# Reviewing a minibinder against a bacterial STAS domain

The target is a bacterial STAS domain-containing protein, and the sequence used may represent just one domain of it.

Target sequence: MEQHCPLDTLLICGVPVLQWRGAMSSFALRRCQQILQALAHNGYREIVLDLQQAVAGAPREWQHLLNALEKMLPAHTRAEVVLPASNAPMHHLKRMRVAPSVALALSHITRMPAASLQAALTTHVRWQEIRDEE

Starting design, a minibinder of 66 residues: MSRSKKLTISAERVGDELVIKFTLSDRDDDDDRRRRVYLATIDLNDGNTREYIRFFPFLFSLILSD

Modelled complex:
Amino acid sequence: MEQHCPLDTLLICGVPVLQWRGAMSSFALRRCQQILQALAHNGYREIVLDLQQAVAGAPREWQHLLNALEKMLPAHTRAEVVLPASNAPMHHLKRMRVAPSVALALSHITRMPAASLQAALTTHVRWQEIRDEE
Amino acid sequence: MSRSKKLTISAERVGDELVIKFTLSDRDDDDDRRRRVYLATIDLNDGNTREYIRFFPFLFSLILSD
């Protein structure tokens, strides 16, 4: 009955960071696509997808999920993706790049040293969508 | 106009954070359980206030498209 959006959107040093906490359901994927389209419409073409807390079914499903996420990217959008710690970067992606951490992803996008970004990771705007449960 | 929507905006300071609550509901629906709530939490100690202001068009476009 109730559908929770597992996505929070952060803004860190001018870069949107989509934090995914929970199942990568069809609902969550559709919402992710809507958020990505809104970001692109508003000029945010370089983003971070933080999947460290995302839950997929089986480990081998991660390749399918990453391919689906890449296909959702709006035109000219590029993404840095941070995977759960148990995953190694071994995927062939054309418009996404697997990054070891959010700090390194942000460092690559902003050209700032990762150490300089340490404080910024604690200061941000957090956008949350809360669906009524009843 | 049965498709009219009501957007309520409130803001509250909670410690070092500004919490802005957006509530979107249907004007013709008296069932508050169909409302949608969005929260923007802003760190007031952050020196990047201009970045936060420029992020609001994205937030509004997302609310209005939902």

The target's site comprised an exposed strand from His124 to Glu129, a helical face including Ile35, Ala38 and Asn42, and nearby Thr9 and Leu11. The binder's third strand paired with the exposed strand, while its helix lay across Val125, Trp127 and the target helix.

All structures and changes in binding described here were computed, not measured. Each trial mutated the best binder so far, called the parent sequence, and was compared with it.

## The paired strand and the helix beside it

Trial 1 put glutamate in place of Asp32, leucine in place of Tyr38 and leucine in place of Ile42, giving a poorer predicted binder. Tyr38 had rested on the target's Trp127 and Glu129, and Ile42 on its Val125; Asp32 had no steady partner. The variant could not be placed reliably, so the cause remained open.

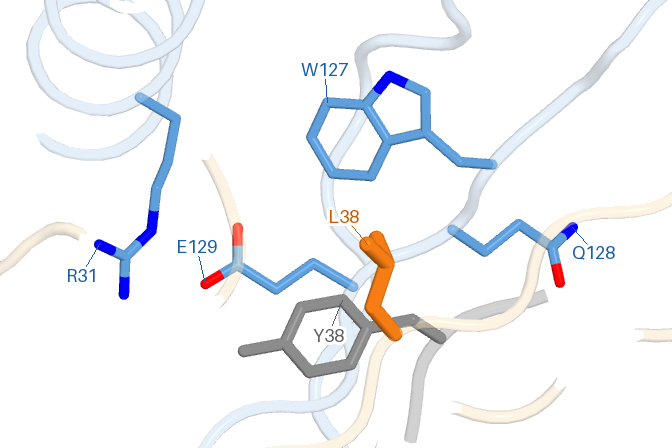
Leucine in place of Tyr38 near target Trp127 and Glu129, with the old side chain gray, the new one orange and target residues blue. Here and below, any dashes link polar atoms that lie close in one sampled model; the description keeps to bonds found in a majority of the models.

In trial 2, alanine in place of Leu59 was predicted to improve binding greatly, and the variant became the parent sequence. Both side chains touched the target's Trp127, while binder Asp46 shifted from target Thr123 to His124. A methyl group may have let the helix settle against the bulky indole ring where leucine crowded it.

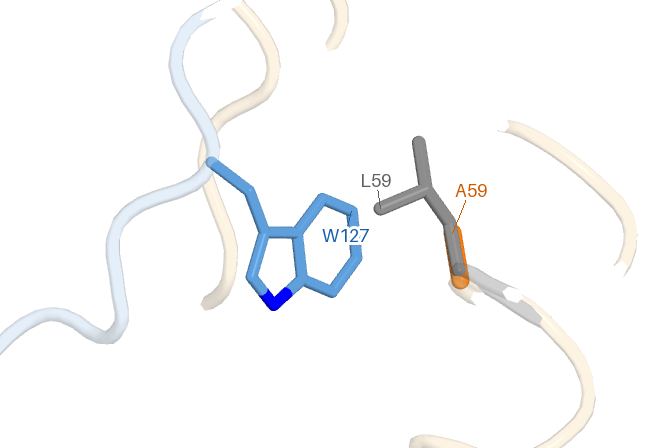
Alanine in place of Leu59, beside target Trp127.

Trial 3 combined serine in place of Leu39, threonine in place of Asp43 and tyrosine in place of Asn48, and was predicted to impair binding. Strand pairing survived and Thr43 added a hydrogen bond to the target's Thr123 backbone. However, the short serine lost leucine's contact with target Ile130, a possible cost, and Tyr48 found no steady partner.

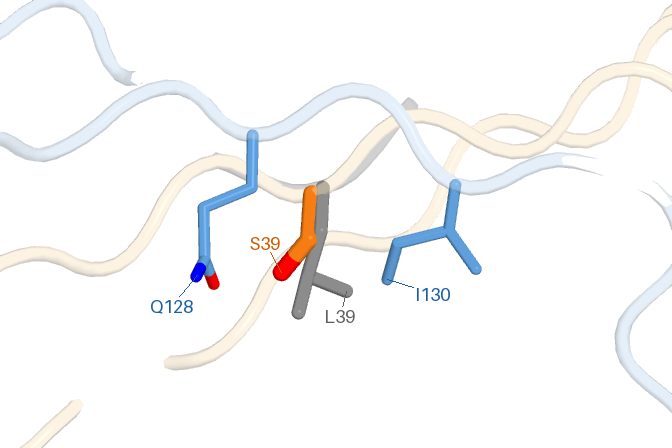
Serine in place of Leu39, with target Gln128 and Ile130.

With methionine in place of Tyr38 and tryptophan in place of Phe55, trial 4 yielded a far poorer predicted binder. Phe55 had sat among the target's Leu11, Val125 and Trp127. Overfilling that space or losing the ring at 38 could have mattered, but the new arrangement was uncertain.

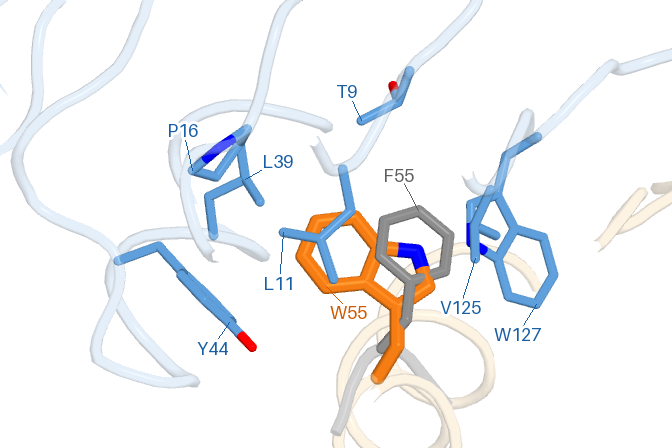
Tryptophan in place of Phe55, among target Leu11, Val125 and Trp127.

## The helix end and the flanks of the site

Tyrosine in place of Leu62, alone in trial 5, was predicted to impair binding severely. Leucine had fitted between the target's Ile35, Ala38 and Trp127. No dependable complex emerged, though a long, rigid ring with a polar tip plausibly suited that hydrophobic space badly.

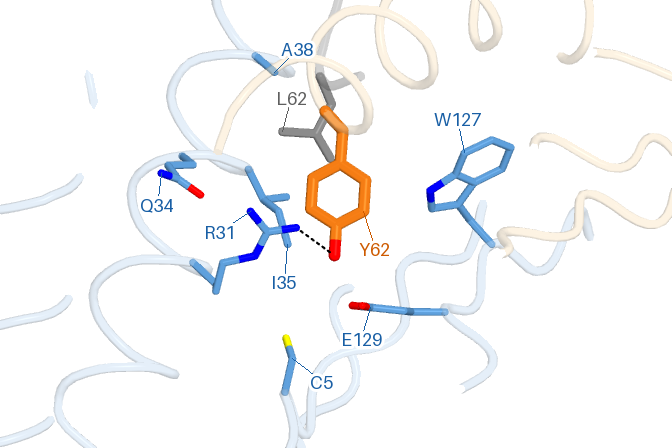
Tyrosine in place of Leu62, near target Ile35, Ala38 and Trp127.

Trial 6 introduced glutamate in place of Tyr38, tyrosine in place of Asp43 and phenylalanine in place of Leu62. It was a much poorer predicted binder, with no trustworthy placement. It again put a ring at 62, but also set an acid near the target's Glu129 and altered the residue paired with its His124.

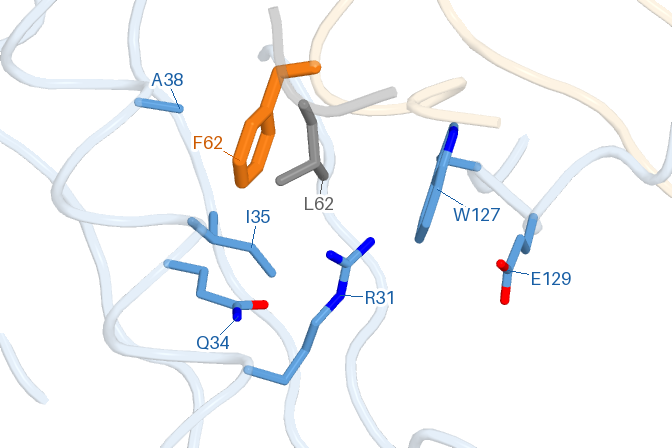
Phenylalanine in place of Leu62, near target Ile35, Ala38 and Trp127.

Glutamine in place of Leu39 and tryptophan in place of Phe58 were together predicted to impair binding greatly in trial 7. Gln39 kept leucine's contacts. Trp58 still reached the target's Trp127 but lost its Ile35 and Ala38, suggesting a worse fit against the target helix.

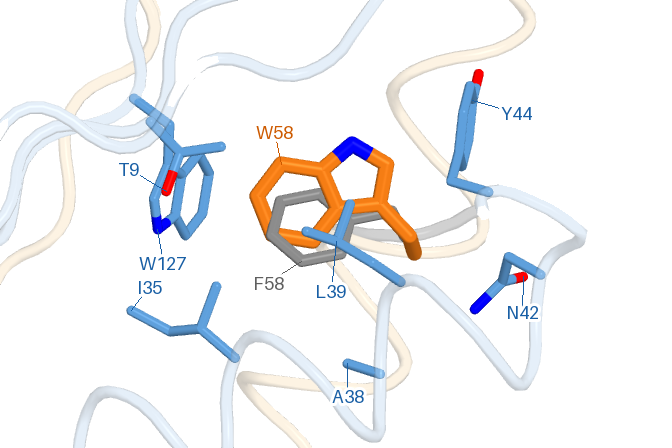
Tryptophan in place of Phe58, with target Ile35, Ala38 and Trp127.

Trial 8, phenylalanine in place of Arg36, produced a far poorer predicted binder. Arginine had lain near the target's like-charged Arg31, so the known contacts did not explain the loss, and the variant's position was unresolved. This charged flank, which includes target Glu129, may disfavor an oily ring.

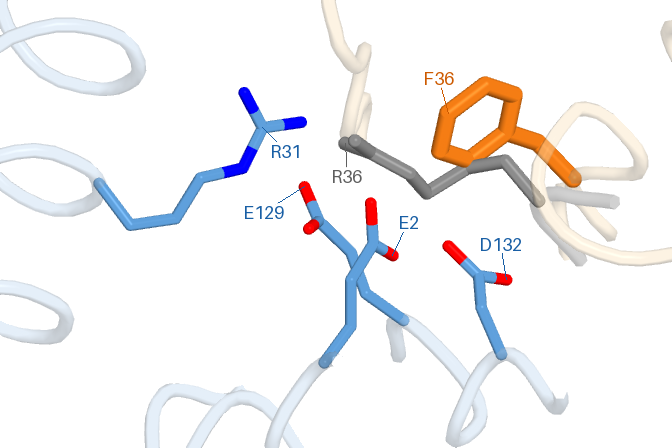
Phenylalanine in place of Arg36, laid onto the parent's pose near target Arg31 and Glu129.

In trial 9, phenylalanine in place of Arg35, arginine in place of Tyr38 and isoleucine in place of Leu62 were predicted to impair binding sharply. Arg35 had only grazed the target's Asp132 and Glu133, whereas the other positions both bordered its Trp127. Without a credible model of the complex, their effects could not be separated.

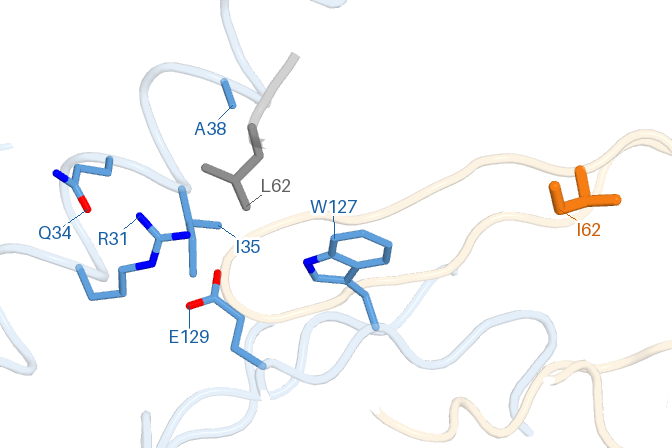
Isoleucine in place of Leu62, laid onto the parent's pose near target Ile35 and Trp127.

Trial 10 used leucine in place of Asp46, leucine in place of Phe55 and valine in place of Pro57, making a much poorer predicted binder. Leu46 lost the hydrogen bond to target His124, and Val57, like proline, hardly met target Asn42. Leu55 kept target Val125 but lost Leu11 and Trp127, probably leaving that space underfilled.

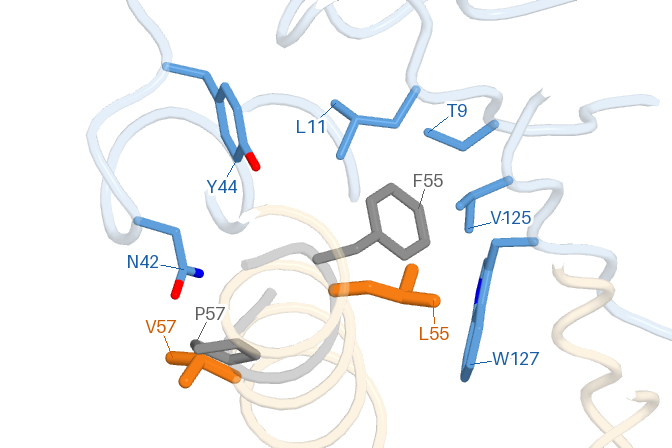
Leucine in place of Phe55 and valine in place of Pro57, with target Leu11, Asn42, Val125 and Trp127.

## The strand's side chains and the polar rim

Threonine in place of Val37, arginine in place of Leu39 and serine in place of Pro57 were predicted to improve binding in trial 11, and all were carried forward. Thr37 and Arg39 preserved the strand pairing and contact with target Ile130. Ser57 gained a hydrogen bond to target Asn42, and binder Phe55 a backbone hydrogen bond to target Tyr44. Removing proline may also have eased the helix, though no mutation was isolated.

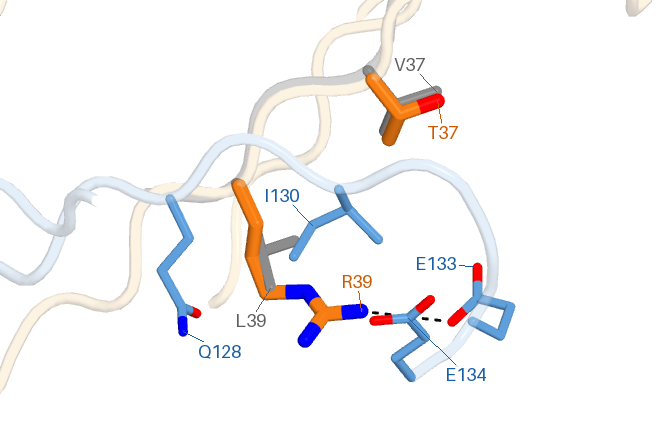
Arginine in place of Leu39 and threonine in place of Val37, with target Gln128 and Ile130.

Trial 12 paired tryptophan in place of Tyr38 with glutamine in place of Asp66; this better predicted binder became the parent sequence. The broader ring added target Gln128 to its contacts with Trp127 and Glu129, and binder Arg36 formed a salt bridge with Glu129. Gln66 gave up aspartate's salt bridge to target Arg31.

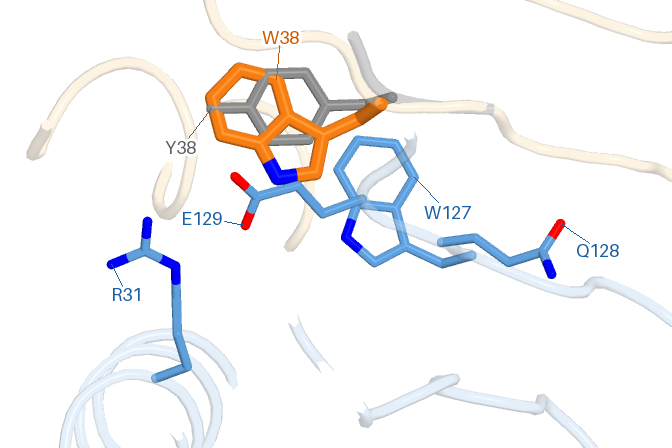
Tryptophan in place of Tyr38, against target Trp127, Gln128 and Glu129.

Leucine in place of Asp46, tried alone in trial 13, left predicted binding about the same and was not kept. Leucine touched the target's His124, as aspartate had, and also Thr122. This loop position apparently did not need a charge.

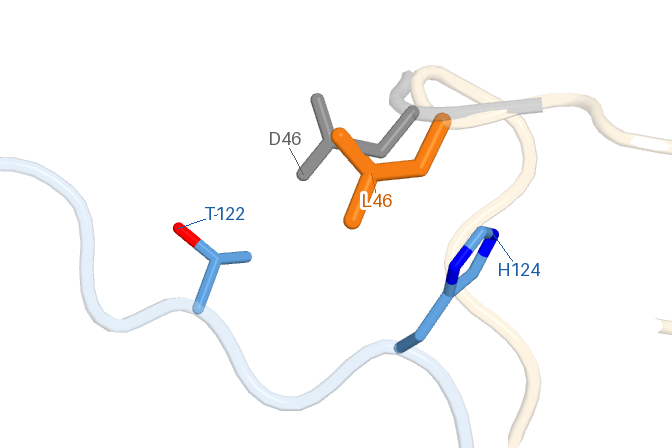
Leucine in place of Asp46, beside target Thr122 and His124.

Trial 14 placed isoleucine in place of Arg35, with no clear change in predicted binding, so the parent sequence stood. A salt bridge to target Asp132 became a glancing contact. Such peripheral ion pairs may contribute little because water competes for both charges.

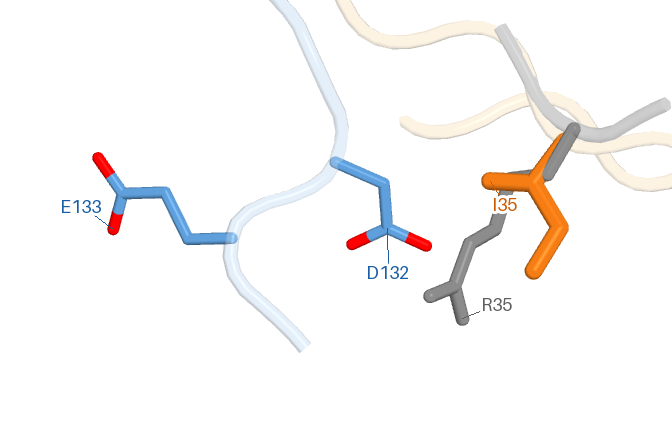
Isoleucine in place of Arg35, near target Asp132 and Glu133.

## The helix face and the surroundings of Trp127

Trial 15, with leucine in place of Asp46 and tyrosine in place of Phe55, was predicted to impair binding. Leu46 touched target Thr123 and His124; since it had been neutral alone, tyrosine was the likelier cause. Tyr55 kept phenylalanine's contacts and hydrogen-bonded to the target's Thr9 backbone, perhaps too little to repay burying a hydroxyl.

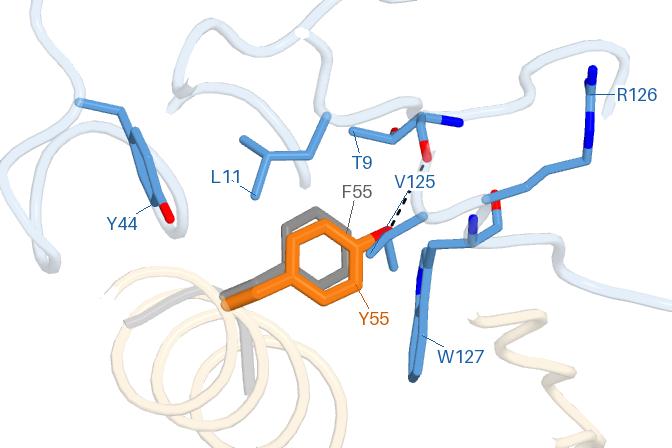
Tyrosine in place of Phe55, with target Thr9, Leu11, Val125 and Trp127.

Proline in place of Ala11 and isoleucine in place of Gly47 made little difference to predicted binding in trial 16 and were dropped. Neither position had a steady target contact before or after.

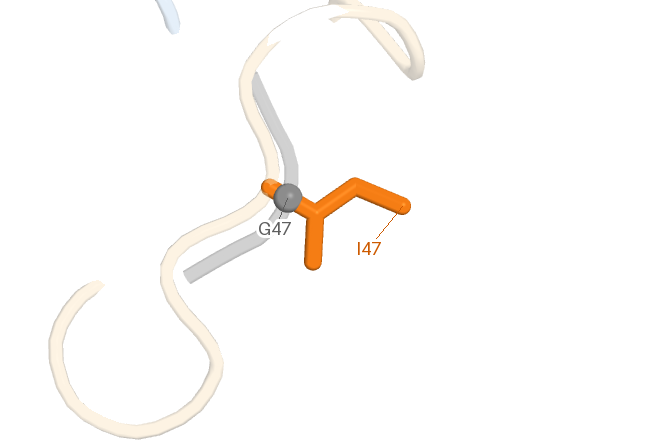
Isoleucine in place of Gly47, with no target residue close enough to draw.

For trial 17, tryptophan in place of Phe58 and threonine in place of Ser61 gave a comparable predicted binder, which was not adopted. Thr61 retained the hydrogen bond to target Asn42 and also met Ala38 and His41. Unlike in trial 7, Trp58 kept all of phenylalanine's contacts, adding a hydrogen bond to the target's Ile35 backbone. Its fit evidently depended on the surrounding sequence.

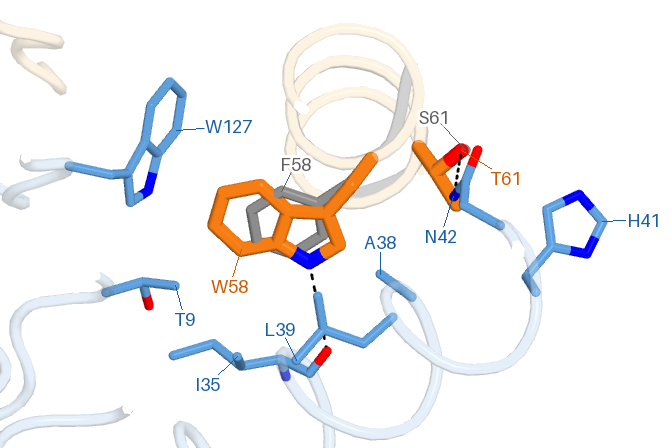
Tryptophan in place of Phe58 and threonine in place of Ser61, with target Ile35, Ala38, His41 and Asn42.

Trial 18 restored tyrosine in place of Trp38 and was predicted to impair binding. The contact with target Gln128 disappeared, as did binder Arg36's salt bridge to target Glu129. This single reversal supported tryptophan as a contributor to the gain in trial 12.

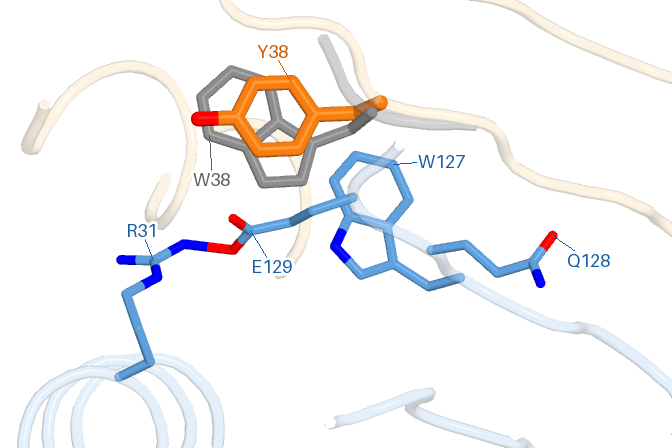
Tyrosine in place of Trp38, with target Trp127, Gln128 and Glu129.

Arginine in place of Trp38 and histidine in place of Arg39 made trial 19 a far poorer predicted binder. Arg38 formed a salt bridge with target Glu129 but approached the positive target Arg31, and binder Arg36 lost its own bridge. His39 kept the strand pairing but lacked arginine's side-chain hydrogen bond to target Gln128. Either mutation could have contributed.

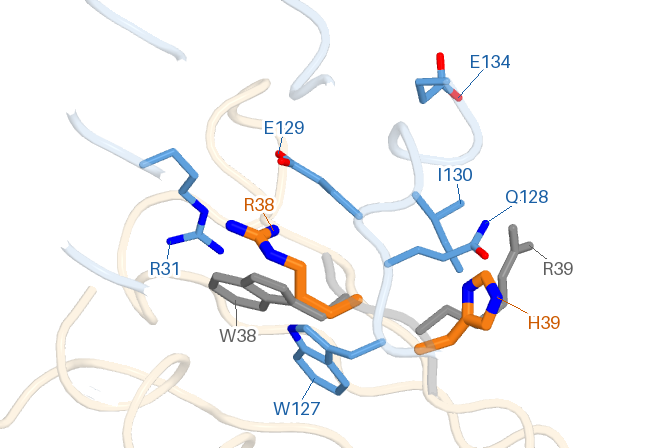
Arginine in place of Trp38 and histidine in place of Arg39, with target Arg31, Trp127, Gln128 and Glu129.

## The whole interface

The best design came from trial 12 and carried Thr37, Trp38, Arg39, Ser57, Ala59 and Gln66. It was a far better predicted binder than the start, with a confidently modelled interface.

Final sequence: MSRSKKLTISAERVGDELVIKFTLSDRDDDDDRRRRTWRATIDLNDGNTREYIRFFSFAFSLILSQ

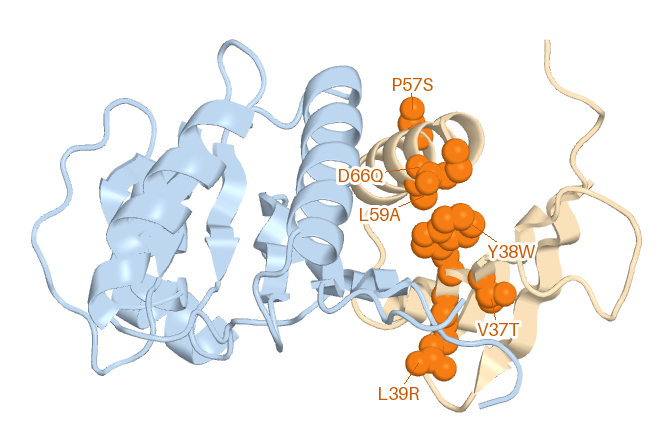
The final complex, with the target pale blue, the binder pale orange and side chains that differ from the start as orange spheres.

The predictions favor a binder that pairs its strand with the target from His124 to Ile130 and closely surrounds the target's Trp127. On the binder, that means a broad tryptophan ring at 38, a small alanine at 59 and leucine at 62. They also favor phenylalanine at 55, over target Leu11 and Val125, and an aromatic ring at 58, against the target helix.

At the rim they favor arginine at binder position 36, near target Glu129. Thr37, Arg39 and Ser57 were favored as a group, with the serine and Ser61 both hydrogen-bonding to target Asn42. Binder positions 35 and 46 appeared tolerant.

The predictions argue against a ring at 36 or 62, leucine at 59, and replacing Trp38 or Phe55, although several of those changes were tested only in combination. Close fit around the target's Trp127 appeared to matter more than additional hydrogen bonds or salt bridges.